Biochemist: The nanobody covers a patch of loops, helices and a short stretch of strand on glutathione S-transferase 1-like from Haliotis.

The target sequence is MASYSLLYFNGRGRAEIIRLLFTLKGQDFEDKRVTHETWPAEKPKTPFGQMPVLTIDGKVYTESLAIAKFLAKEFGFYGSTNQEEYEIDQITGMCNDLFTEMVREFFEQDKERKANMTQNLKEKTKPRFVGNLEKILSAKGKGYCIGETLSLGDLVLYDTLDGRVADDIIDKYPNVKAVMNNVRSNDRIKAYLAARVPTPM

The starting binder is EVQLLESGGGEVQPGGSLRLSCAASGFTFSSYSMHWYRQAPGKQREWVSTIWSEGLIFYAESVKGRFTISRDNAKNTLYLQMSSLRAEDTAVYYCAREDTKNATNIVWGQGTLVTVKP

Folding the sequences together gives this model.
Amino acid sequence: MASYSLLYFNGRGRAEIIRLLFTLKGQDFEDKRVTHETWPAEKPKTPFGQMPVLTIDGKVYTESLAIAKFLAKEFGFYGSTNQEEYEIDQITGMCNDLFTEMVREFFEQDKERKANMTQNLKEKTKPRFVGNLEKILSAKGKGYCIGETLSLGDLVLYDTLDGRVADDIIDKYPNVKAVMNNVRSNDRIKAYLAARVPTPM
Amino acid sequence: EVQLLESGGGEVQPGGSLRLSCAASGFTFSSYSMHWYRQAPGKQREWVSTIWSEGLIFYAESVKGRFTISRDNAKNTLYLQMSSLRAEDTAVYYCAREDTKNATNIVWGQGTLVTVKP
């Protein structure tokens, strides 16, 4: 069996989708975490000075969403047709756009600019994003991004919204909420979430 | 030995203020990011705020605009200024530092209790 080692900060960030894929599969992996203080010593050892980095039997993989797609295909969570792959990629791309904006807000240091970003995210971007997800999901009507089983699209949607978008927004949208609930109710995911220590991002 | 000792907890009325302190020893304080966590009775411990060694500051959404983290590297002390306190802020507050050998192995203080009375 392949040996998996994931390197990231002690946080969700861009690594959590990879952890959720391993969890859903029931695949053991080494979850290596560095601190902000130890990262400078680790950085030159990485291919591009960035994390997450996944090592599989000595071979190194980079770019969180490329890794996620690779694992989803290996584990059978990526669909089976070009159309289904597109539908997962559509959700993944939308989620990545929002996450990028949330990261910019999180690291903004100018108090006035940050306050404006926070308000715009809360009042405009997040509600519009979840509403657009609902439109896509309601056309499917099954509580999943594709078919009737969990896939990469469901995990990315879950991780993007969980603890980052207010419940009163999500609660307006039954199909988004159904996907969130289907992810949470998976036995392996449920156990993982119960054990997960909260982190900044 | 790494030691983190919190103080400044107590009872306050809603809308009140408290300042927590964490005295650190046994390591080069100025070189480490420092964190505040809290744990309400019967709930999981949750992240509150982080200050990096370079001075960058981050807050949980539930405390933004009400809490201010700071550090005094000359005194090896971490602070949390809490204002506009609510009943939901009632918790044991922990000063924390990540272990450099295993980031998931967090070094905790003993905690200080903050009670916001209704």

How do they meet?

Structural biologist: Numbering each chain sequentially, the binder's CDR1 meets target Glu37, CDR2 spans His36, Phe106, Phe107 and Gln109, and CDR3 lies along Asn10 and the stretch from Arg33 to Thr38. Every structure and outcome here is computed, with no experimental confirmation.

Biochemist: Binder Leu56 rests against target Gln109. Does L56T undermine the starting design?

Structural biologist: Yes, predicted binding falls sharply. The variant has no reliable pose, so its contacts cannot tell us why.

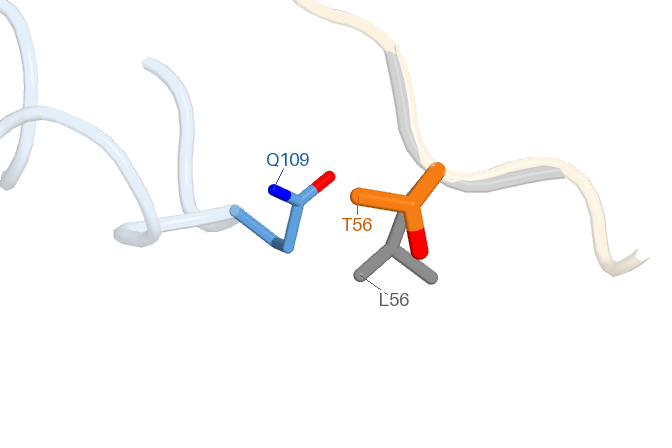
L56T overlaid on the earlier pose near Gln109, with the old side chain gray, the new one orange and target residues blue. Dashes in these pictures mark polar contacts in a single prediction; only those that persist from model to model count as bonds in the text.

Biochemist: Binder Ser33 hydrogen-bonds to target Glu37 through both backbone and side chain. Should S33R bind worse than the incumbent, our best design so far?

Structural biologist: Yes, it should bind far worse. Its placement is uncertain, but arginine may be too long for this close contact, despite its complementary charge.

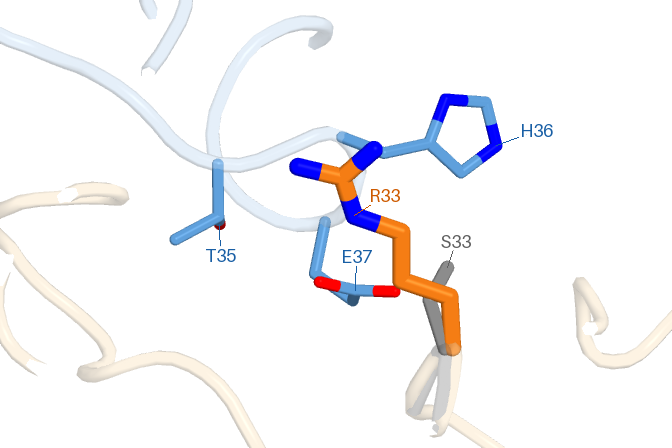
S33R overlaid on the earlier pose, with target Thr35, His36 and Glu37.

Biochemist: Binder Trp52 lies against target His36 and Phe107. How does W52S affect affinity?

Structural biologist: Predicted affinity decreases greatly. No convincing complex emerges, presumably because serine cannot replace a broad ring between two aromatic residues.

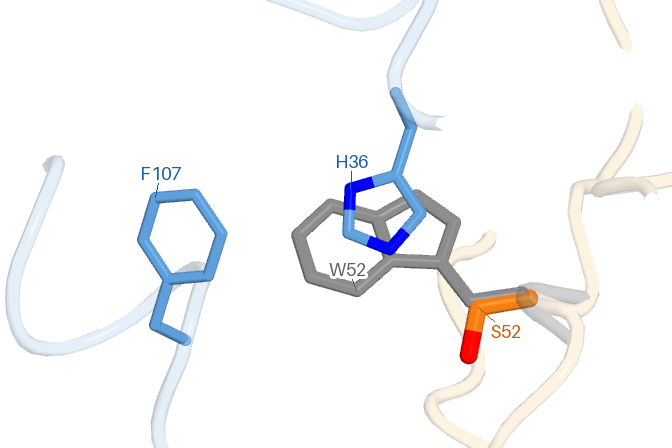
W52S overlaid on the earlier pose, with target His36 and Phe107.

Biochemist: Binder Ala103 touches target Asn10, Arg33 and Val34, with a backbone hydrogen bond to Asn10. Is A103M likely to be harmful?

Structural biologist: No, it is predicted to be neutral. Methionine keeps Arg33 and reaches Thr35, perhaps offsetting the loss of Asn10 and Val34. The incumbent stays.

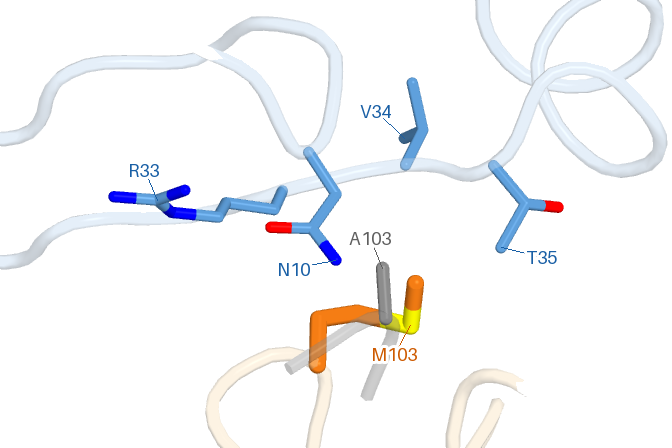
A103M, with target Asn10, Arg33, Val34 and Thr35.

Biochemist: Binder Ser33 holds target Glu37, while Phe58 sits against target Phe106 and Phe107. What's the verdict on S33Y+F58L?

Structural biologist: Unfavourable, with much weaker predicted binding and no dependable pose. Crowding at Glu37 or lost aromatic packing could be responsible, but this step cannot separate them.

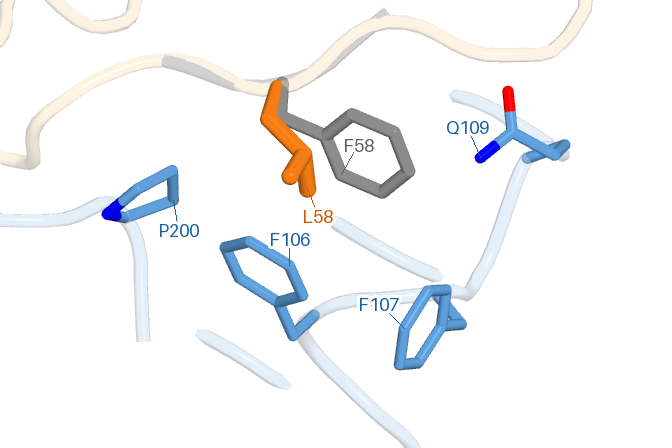
F58L overlaid on the earlier pose, with target Phe106, Phe107, Gln109 and Pro200.

Biochemist: Could W52M, replacing the ring against target His36 and Phe107, boost binding?

Structural biologist: No, it is expected to reduce binding. The pose is unresolved, but a flexible hydrophobic chain seems a poor substitute for a flat ring.

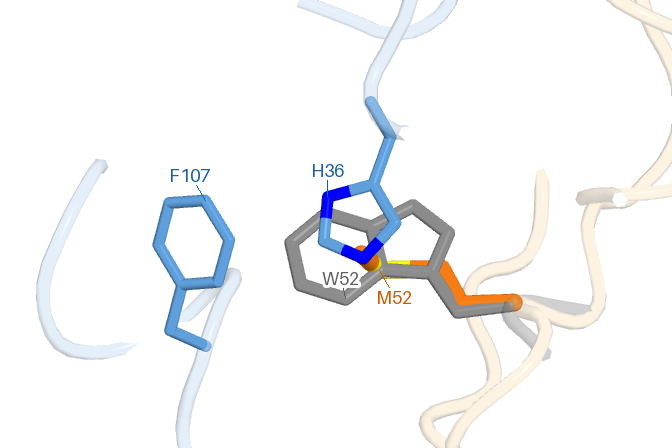
W52M overlaid on the earlier pose, with target His36 and Phe107.

Biochemist: Binder Ser31 only grazes target Glu37. Does S31E undermine what the incumbent does well?

Structural biologist: No, it builds on it in the prediction, and this variant becomes the incumbent. Glu31 also only grazes Glu37, so the contacts leave the gain unexplained.

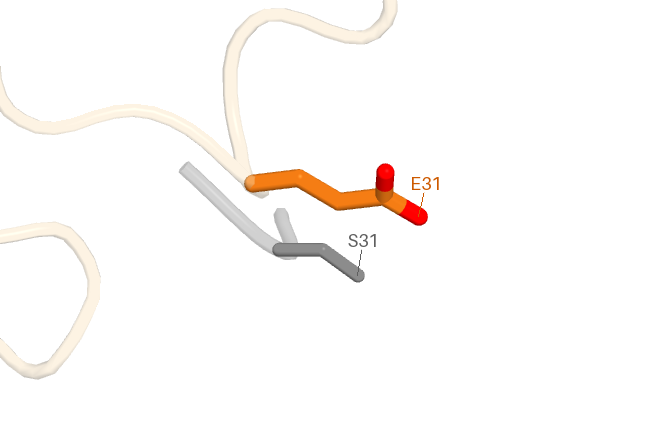
S31E, with no target residue close enough to draw.

Biochemist: With Glu31 in the binder, should W52M, again removing the ring against target His36 and Phe107, bind worse than the incumbent?

Structural biologist: Yes, far worse by prediction, with no trustworthy pose. Glu31 apparently cannot make up for the missing tryptophan.

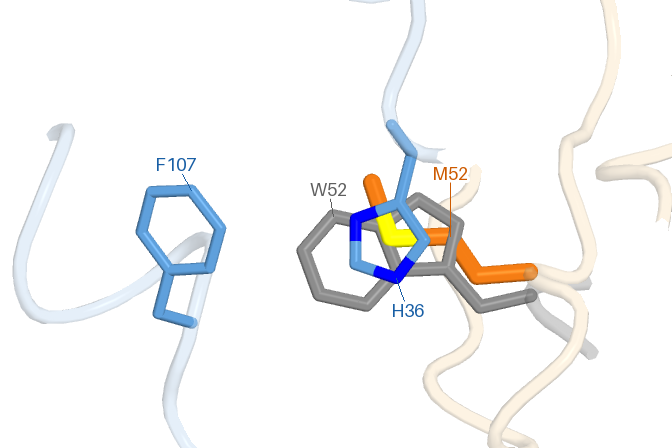
W52M, with target His36 and Phe107.

Biochemist: How does L56S, shortening the leucine against target Gln109, affect affinity?

Structural biologist: There is no discernible effect on computed affinity, so the incumbent stays. Serine hardly reaches Gln109, and binder Ala103 loses target Val34. Leucine's packing looks dispensable, so threonine's earlier cost may reflect its branching near the backbone, though the backgrounds differ.

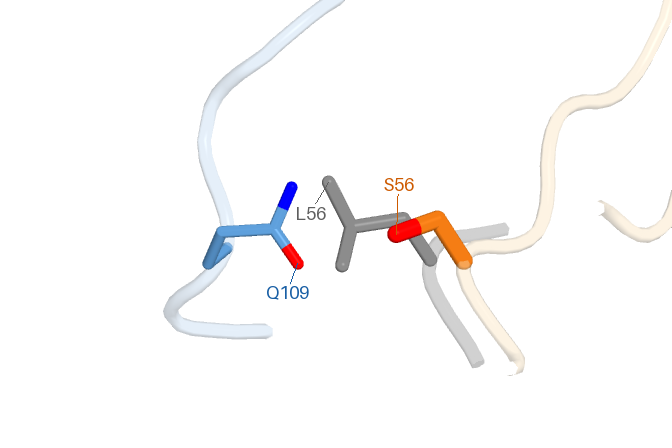
L56S, with target Gln109.

Biochemist: Is W52T, at the contact with target His36 and Phe107, likely to be harmful?

Structural biologist: Yes, it is predicted to be very harmful. The binder cannot be placed reliably, and threonine is probably too small to bridge those rings.

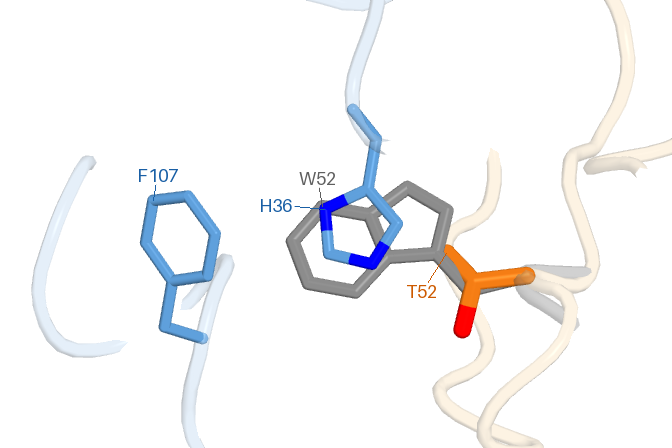
W52T overlaid on the earlier pose, with target His36 and Phe107.

Biochemist: What's the verdict on S33T, at the serine hydrogen-bonded to target Glu37?

Structural biologist: Unfavourable, with weaker modelled binding. Both hydrogen bonds survive, so the contacts don't explain it. Perhaps even an extra methyl group fits awkwardly here.

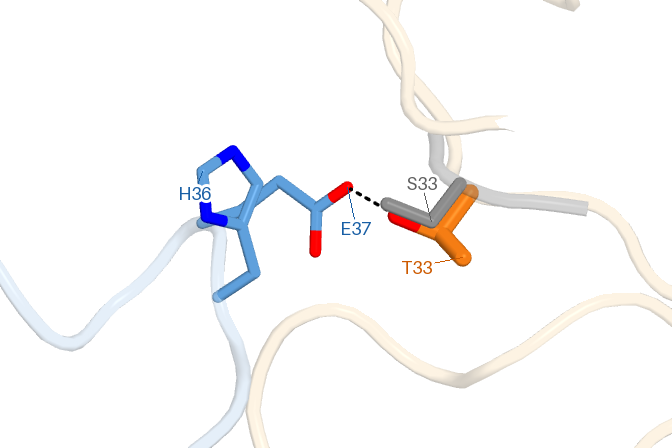
S33T, with target His36 and Glu37.

Biochemist: Binder Thr100 leans on target Thr38. Could T100E boost binding?

Structural biologist: No, predicted binding stays level. Glutamate just brushes Thr35 and Thr38, while binder Glu61 comes near the like-charged target Glu105. Neither shift seems to matter much overall.

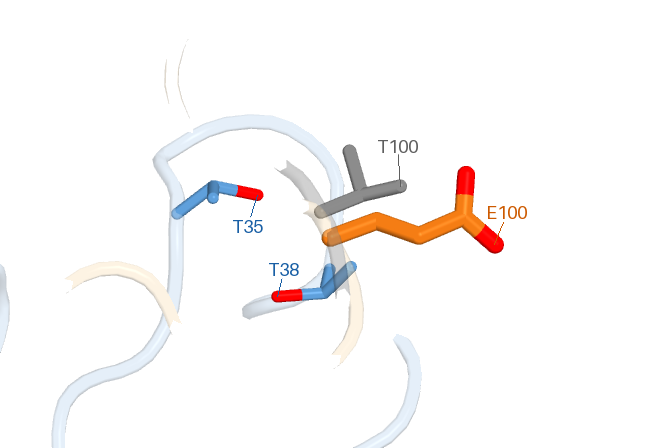
T100E, with target Thr35 and Thr38.

Biochemist: T100G removes that side chain from target Thr38 altogether. Does it undermine the incumbent?

Structural biologist: No, it is predicted to keep pace. Glycine scarcely meets Thr35 and Thr38. Around target Glu37, binder Ser53 gains packing and a hydrogen bond, and Glu54 replaces Glu98 as the nearby like charge. Thr100 stays, though its packing appears to contribute little.

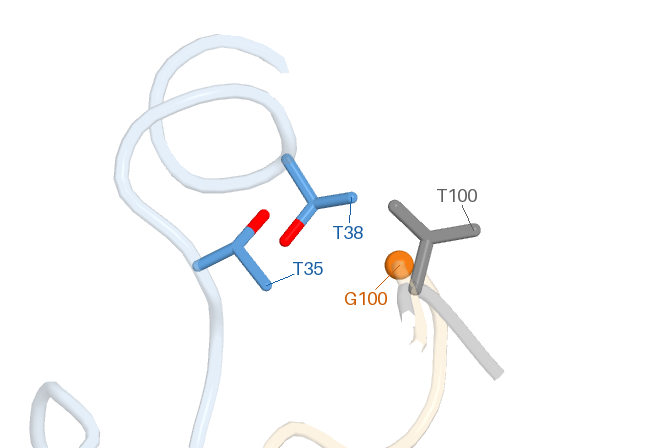
T100G, with target Thr35 and Thr38.

Biochemist: In the incumbent, Ala103 touches target Arg33 and Val34 and has its backbone hydrogen bond to Asn10. Should A103P bind worse?

Structural biologist: No, it is expected to bind better, and it joins S31E in the incumbent. Proline keeps those contacts and adds packing against Asn10 and Thr35, while binder Glu98 also settles against Asn10. Its ring may fill the space and stiffen CDR3 while preserving the bond that methionine loses.

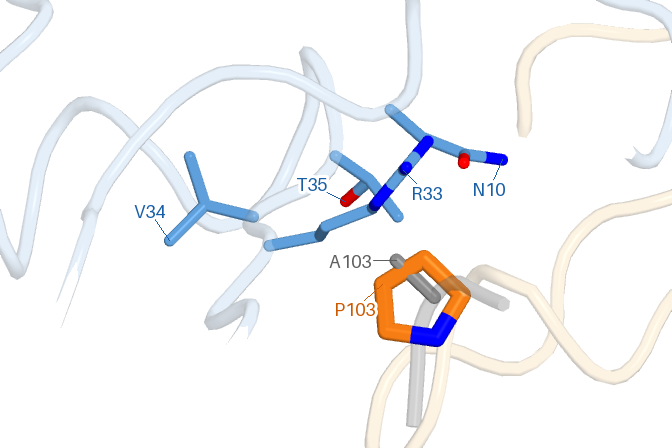
A103P, with target Asn10, Arg33, Val34 and Thr35.

Biochemist: Binder Leu56 meets target Gln109, and Pro103 covers target Asn10 and Arg33 through Thr35. How does L56F+P103A affect affinity?

Structural biologist: Predicted affinity decreases greatly. Phe56 still meets Gln109, while Ala103 loses Thr35 but keeps the rest. Removing proline probably contributes, although phenylalanine's share is not isolated.

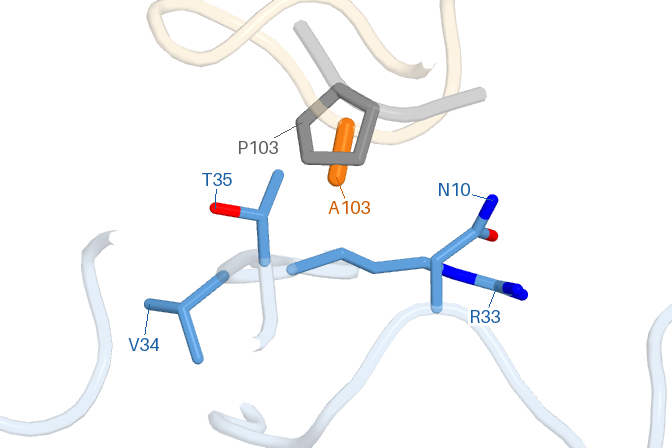
P103A, with target Asn10, Arg33, Val34 and Thr35.

Biochemist: Binder Phe58 nestles against target Phe106 and Phe107. Is F58I likely to be harmful?

Structural biologist: Yes, the prediction is weaker binding. Isoleucine touches Phe106 and Pro200 but loses Phe107, suggesting that an aromatic ring spans the two phenylalanines better.

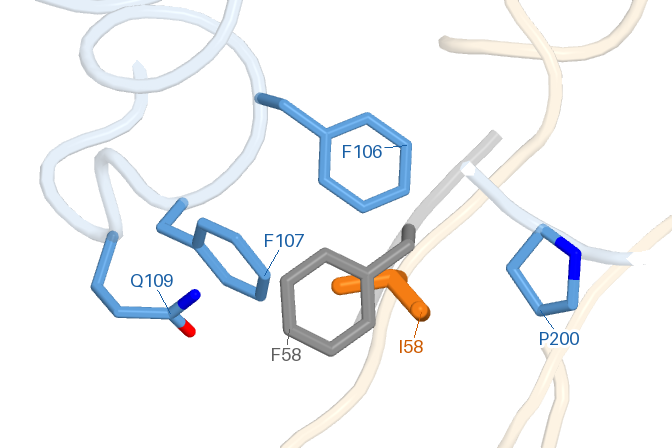
F58I, with target Phe106, Phe107, Gln109 and Pro200.

Biochemist: Binder Tyr32 skims target Glu37, and Ser53 skims target His36 and Glu37. What's the verdict on Y32H+S53P?

Structural biologist: Favourable: predicted binding improves, and both changes are kept. His32 remains marginal, while Pro53 presses against Glu37. Proline may steady CDR2, but neither change can take the credit alone.

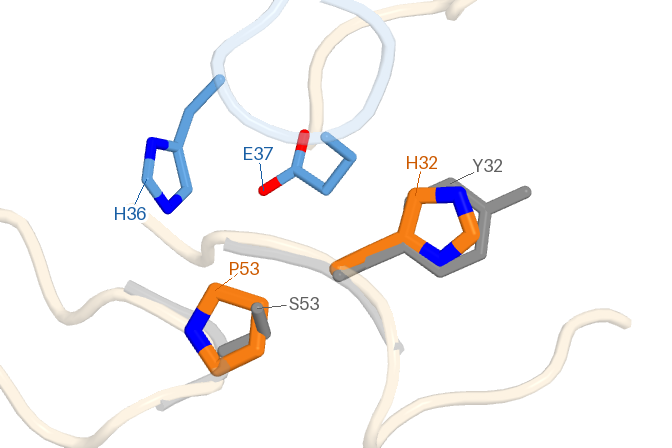
Y32H+S53P, with target His36 and Glu37.

Biochemist: Which design ranks best overall?

Structural biologist: The one carrying S31E+Y32H+S53P+A103P, which has a confidently modelled interface and is predicted to bind far better than the start.

Its sequence is EVQLLESGGGEVQPGGSLRLSCAASGFTFSEHSMHWYRQAPGKQREWVSTIWPEGLIFYAESVKGRFTISRDNAKNTLYLQMSSLRAEDTAVYYCAREDTKNPTNIVWGQGTLVTVKP

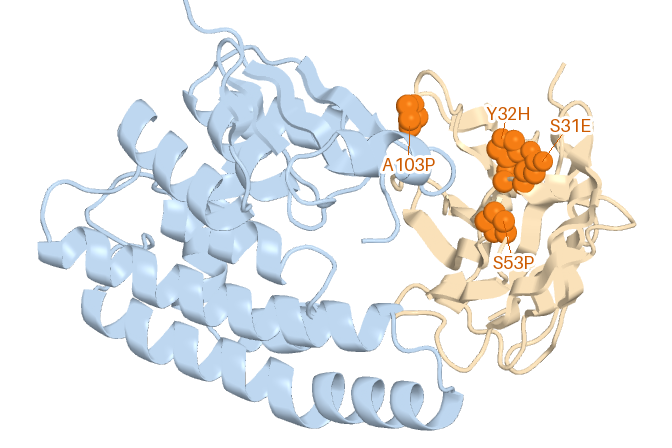
The whole final complex, with the target pale blue, the binder pale orange and side chains that differ from the start as orange spheres.

Biochemist: So what does this target want from a binder?

Structural biologist: The predictions favour aromatic rings on its aromatic patch, with binder Trp52 against target His36 and Phe107, and Phe58 against target Phe106 and Phe107. They favour a small serine at binder position 33 to hydrogen-bond with target Glu37, and proline at 103 beside target Asn10. Binder Glu31 and the His32 and Pro53 pair also help, for less certain reasons.

The modelled framework adds support that these steps leave untested: binder Tyr37 and Trp47 meet the target loop from Pro198 to Pro200, and binder Lys64 forms a salt bridge with target Glu105.

In the binder, position 100 tolerates glutamate or glycine, and position 56 tolerates serine. The predictions argue against threonine at 56, enlarging Ser33, or trading the rings at 52 and 58 for smaller, non-aromatic side chains.